Q: The target is orotate phosphoribosyltransferase from Mycobacteriales: MLPLQCGGCGVAGVGWCAACDRELTVRPDQPHLVTPRLDPGVPVLSLGRYAGARRKAVVAVKERGRADLLEPLAGALHTALDQLLTWGLLDTPLTVVPAPTRRSAARRRGGDPVTRLARRAVQGHHGLTVAPALRMKAFTRDSVGLSSAARQRNIAGRIRLTTPVAGSVVVVDDVVTTGATAAESVRVLQTCGADVVAVLALAHA

The starting minibinder is: MVKKLFKKLKKKFYKKFKKIKNRHELVELILSFNSGFIRLLAFAKENGEDVDELIKEFKKFAKELGKEFKERQKKKQ

A: All structures and binding effects here are computational predictions, not experimental measurements.

Q: What does the binder swap R39Y do in the first trial?

A: Predicted binding is essentially unchanged. R39, in the binder's second helix, has no steady contact with the target. The tyrosine variant's pose is uncertain, so its contacts can't be interpreted. The starting design remains the baseline.

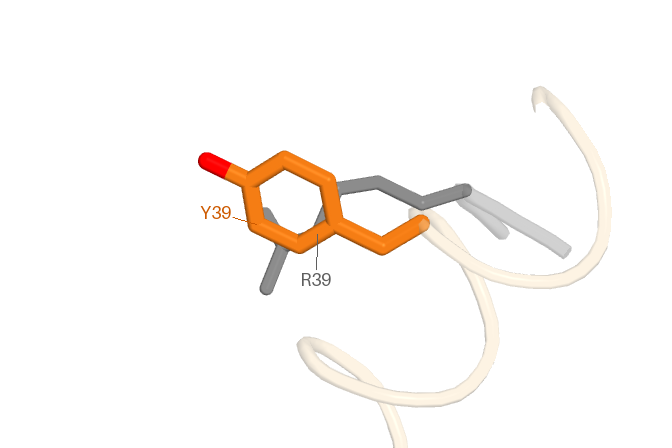
R39Y, with no target residue near enough to draw; close-ups show the old side chain in gray, the new in orange and target residues in blue. Here and below, any dashes link polar atoms that lie close in one sampled model; the text goes by what most predictions agree on, which may be fewer bonds.

Q: What about K59E, in the third helix?

A: Predicted affinity holds steady. Lysine and glutamate both rest against the target's T86, which suggests that this contact is indifferent to charge. The baseline keeps K59.

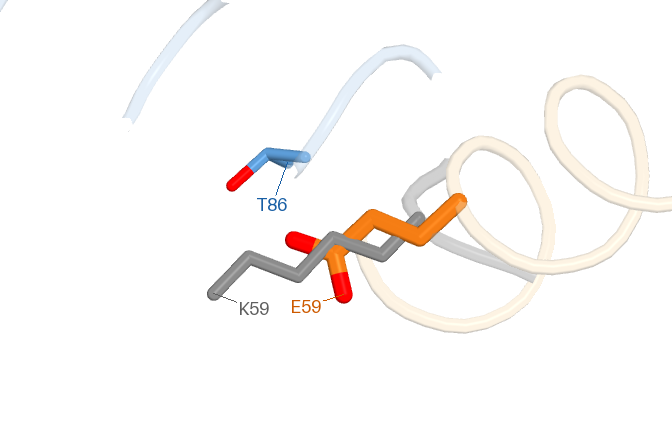
K59E beside the target's T86.

Q: And I30V, in the second helix?

A: The modelled interaction is about as strong as before. Valine is one carbon smaller than isoleucine but reaches the same hydrophobic target residues, W87 and L89. The swap is not kept.

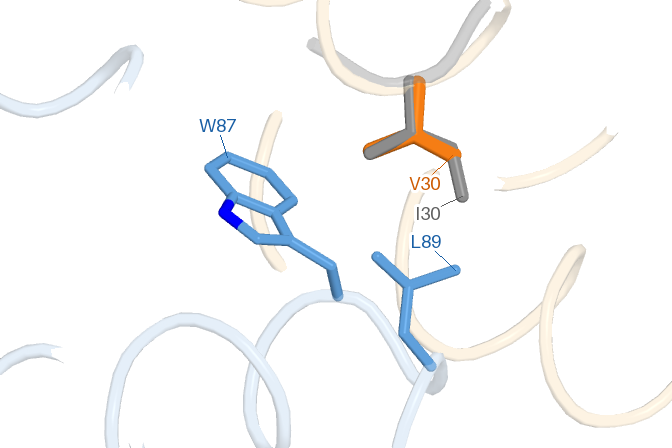
I30V with the target's W87 and L89.

Q: How does A62E fare, in the third helix?

A: Predicted affinity rises sharply. Alanine only packs against the target's W87, whereas glutamate forms a hydrogen bond with it; a carboxylate is a good partner for tryptophan's ring NH.

Other contacts shift too. The binder's S35 gains a hydrogen bond to the target's D29, while L31 packs against D29 and N34 against P28. The binder's V27, N34 and K59 lose their packing with the target's P43, W87 and T86, respectively. The gain may therefore reflect both the new bond and the adjusted fit. A62E enters the baseline.

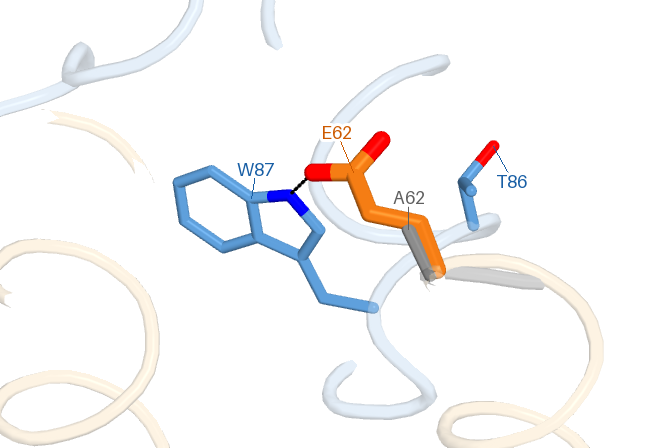
A62E near the target's T86 and W87, with the old binder laid onto the new pose.

Q: What happens with H24F, in the second helix?

A: The modelled interaction gets stronger. Histidine touches the target's L33 and P43. Phenylalanine gives up L33 but lies across G41, V42 and P43, and the binder's neighboring R23 gains packing against P43. A nonpolar ring probably suits this largely hydrophobic loop better than a polar one. The baseline now carries H24F/A62E.

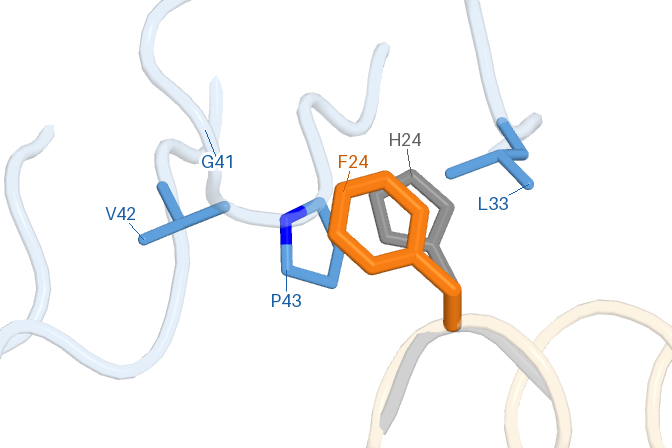
H24F with the target's L33, G41, V42 and P43.

Q: What does F58A do, in the third helix?

A: Predicted binding is greatly reduced. F58 packs against the target's P28, while alanine makes no steady contact. The binder's F24, L26 and L31 also lose contacts with the target's G41, L89 and H32, respectively. Such scattered losses suggest that the ring also helps hold the binder's helices in position. F58 stays.

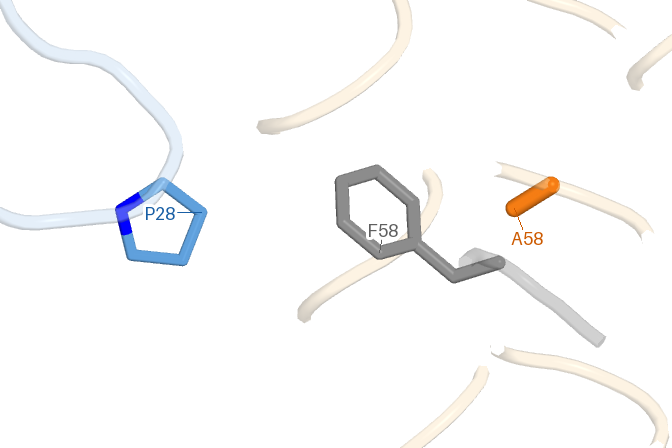
F58A beside the target's P28.

Q: How does E62N compare with the baseline?

A: Predicted affinity falls steeply. Asparagine still touches the target's W87, but the hydrogen bond is gone, perhaps because this side chain is shorter and uncharged. The binder's V27 regains the target's P43, but R23, L31 and N34 lose packing against L89, D29 and P28, respectively. The baseline keeps E62.

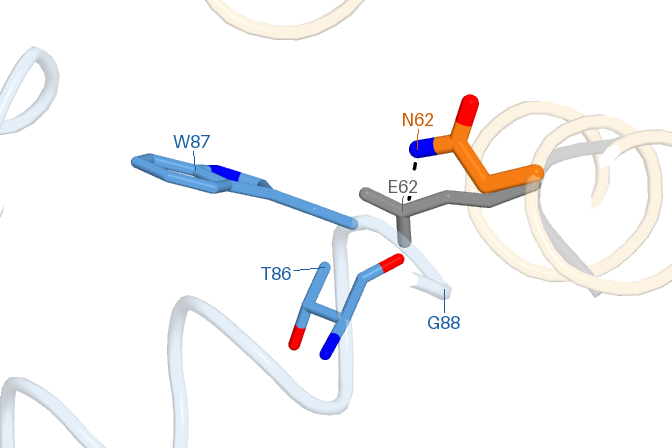
E62N near the target's T86, W87 and G88, with the old binder laid onto the new pose.

Q: What about R39Y on the present baseline?

A: There is no clear change in predicted binding. Neither arginine nor tyrosine makes a steady contact with the target, so this position appears to lie outside the interface. R39 is retained.

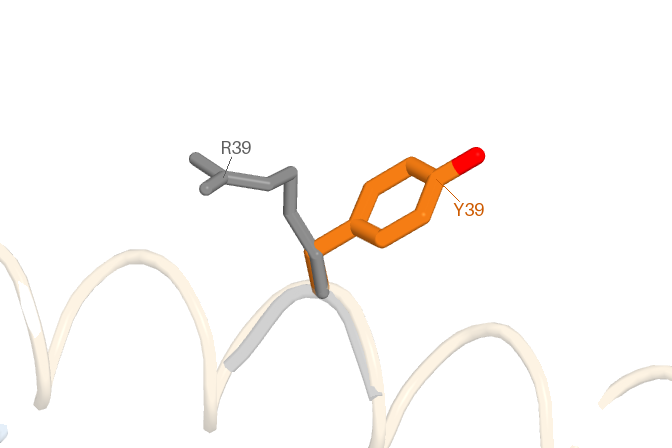
R39Y, with no target residue close enough to show.

Q: And R23K, in the second helix?

A: The modelled interaction gets weaker. Arginine forms a salt bridge with the target's D195 and packs against P43, L89 and V197. Lysine keeps L89 and V197 but loses P43 and the bridge. Positive charge alone seems insufficient; arginine's reach and broad, flat tip probably matter. R23 stays.

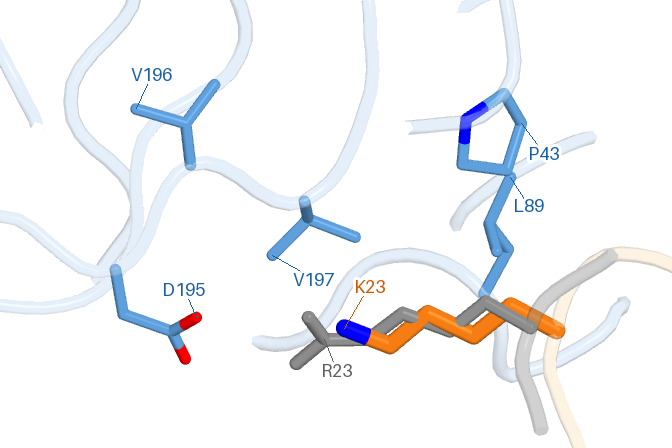
R23K with the target's P43, L89, D195, V196 and V197.

Q: What comes of L26F, in the same helix?

A: Predicted affinity is about the same. Leucine contacts the target's L89, whereas phenylalanine contacts W87. The binder's F69 picks up L89, and its L31 loses the target's H32. These exchanges may roughly cancel, and the baseline keeps L26.

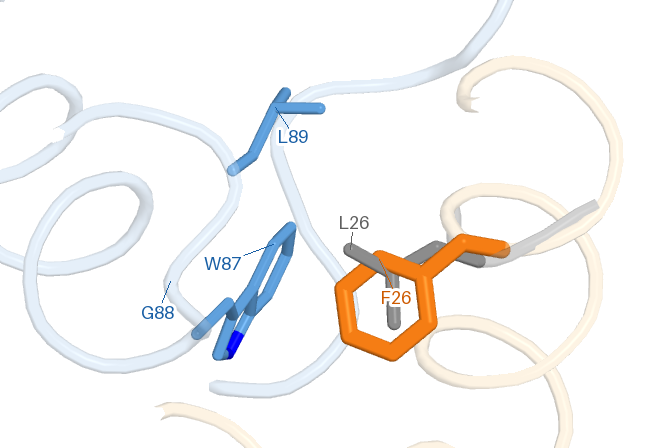
L26F with the target's W87, G88 and L89.

Q: How about K63Q, in the third helix?

A: Predicted binding is effectively unchanged. Both side chains only graze the target's T86. The binder's K70 gains a hydrogen bond to the backbone of the target's L85, without an evident benefit. The swap is set aside.

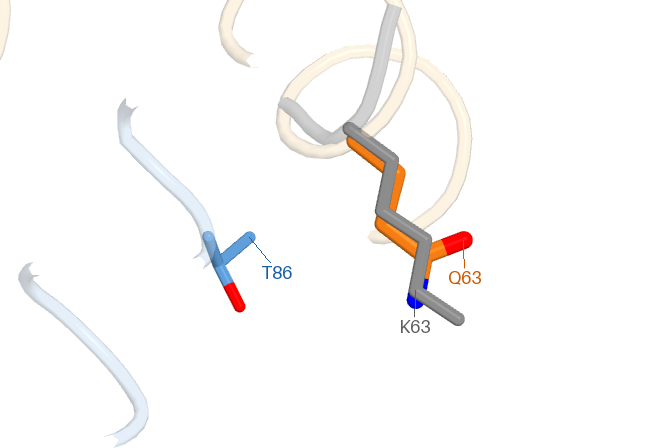
K63Q beside the target's T86.

Q: What does N34H do, in the second helix?

A: Predicted affinity falls. Like asparagine, histidine hydrogen-bonds to the backbone of the target's P28 and packs against P28 and D29. The losses are nearby: the binder's S35 loses its hydrogen bond to D29, and I38 and F58 both lose P28. The bulkier ring may unsettle the fit around this loop, and a new bond from the binder's K70 to the target's L85 backbone does not compensate. N34 stays.

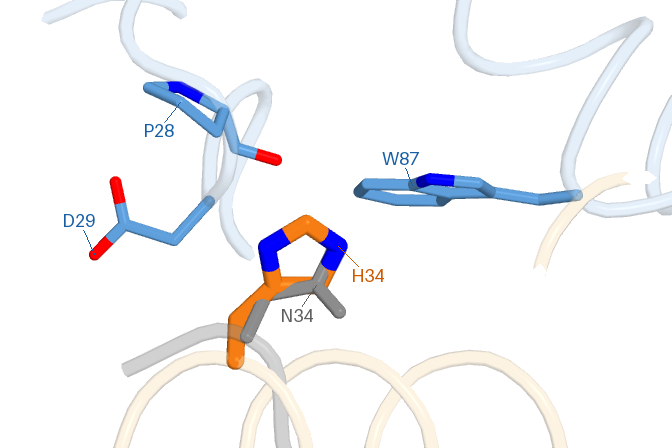
N34H with the target's P28, D29 and W87.

Q: And R23Q?

A: The modelled interaction gets much weaker. Neutral glutamine cannot form the salt bridge to the target's D195, and of arginine's packing partners it keeps only P43. The binder's V27 gains P43, but L26 and K70 lose the target's L89 and G88, respectively. Together with the lysine result, this suggests that the site wants both arginine's charge and its shape. The baseline is left as it is.

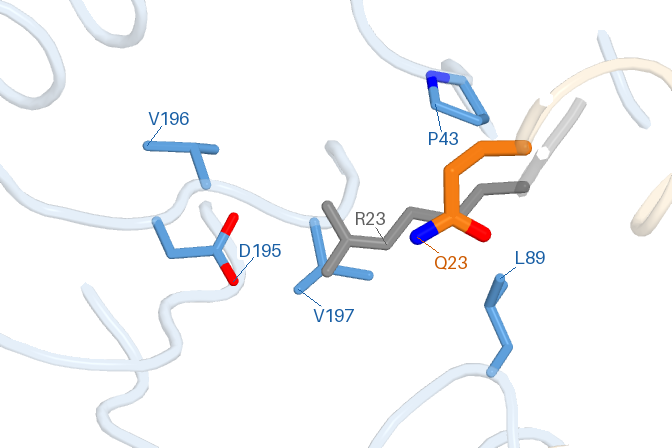
R23Q with the target's P43, L89, D195, V196 and V197.

Q: What is the effect of K74E, in the third helix?

A: Predicted binding is sharply reduced. K74 makes only marginal contact with the target's D91, but glutamate puts a negative charge close to that aspartate. Repulsion is the likely cause, since charges can interact without tight packing. K74 stays.

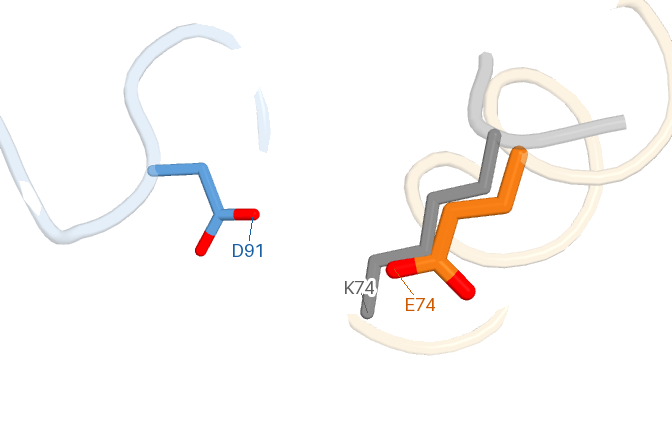
K74E beside the target's D91.

Q: How does E62Y fare?

A: Predicted affinity falls a long way. Glutamate hydrogen-bonds to the target's W87, but the tyrosine variant has no reliable pose, so contacts cannot explain the drop. E62 stays, having outperformed alanine, asparagine and tyrosine in the predictions.

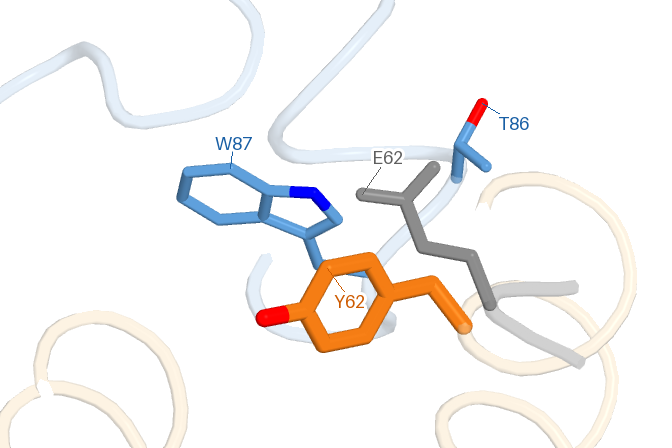
E62Y near the target's T86 and W87.

Q: What about G66A, in the third helix?

A: The modelled interaction becomes far weaker. Glycine and alanine both just brush the target's T86, W87 and G88. With alanine, however, the binder's E62 loses its hydrogen bond to W87, while F58 and K70 lose the target's P28 and G88, respectively. Even one added methyl group may keep the helix from sitting close enough. G66 stays.

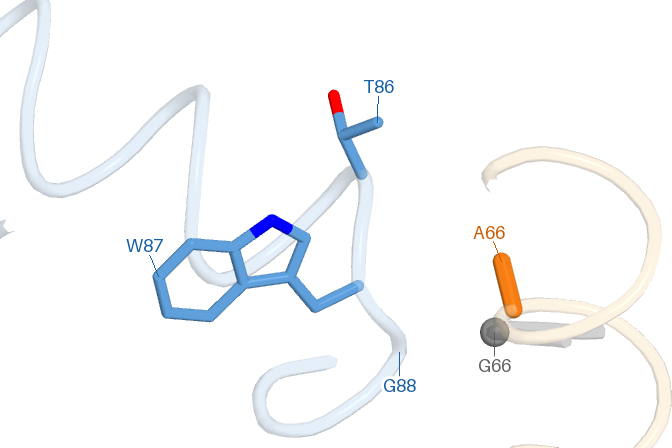
G66A with the target's T86, W87 and G88.

Q: Which design comes out best overall?

A: The H24F/A62E design, with a confidently modelled interface and much higher predicted affinity than the start. Its sequence is: MVKKLFKKLKKKFYKKFKKIKNRFELVELILSFNSGFIRLLAFAKENGEDVDELIKEFKKFEKELGKEFKERQKKKQ

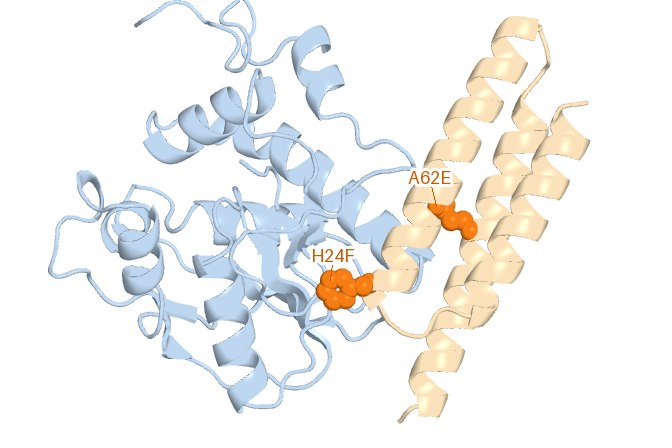
The final complex, with the target in pale blue, the binder in pale orange and the side chains that differ from the start as orange spheres.

Q: What does this target want from a binder?

A: On the binder's second helix, the predictions favor arginine at 23 to pair with the target's D195, phenylalanine at 24 to cover G41 through P43, and asparagine at 34 against the P28–D29 loop. Hydrophobic residues at binder positions 26 and 30 meet the target's L89 and W87 and allow some variation in size.

On the third helix, they favor phenylalanine at 58 against the target's P28, glutamate at 62 to hydrogen-bond with W87, and glycine at 66, where space appears tight. The binder's K70 forms a salt bridge with the target's D91, though no trial tests it. Binder positions 39, 59 and 63 tolerate the swaps tried.

The predictions argue against replacing the binder's R23 or E62, trimming F58, adding bulk at 34 or 66, and placing a negative charge at 74, next to the target's D91.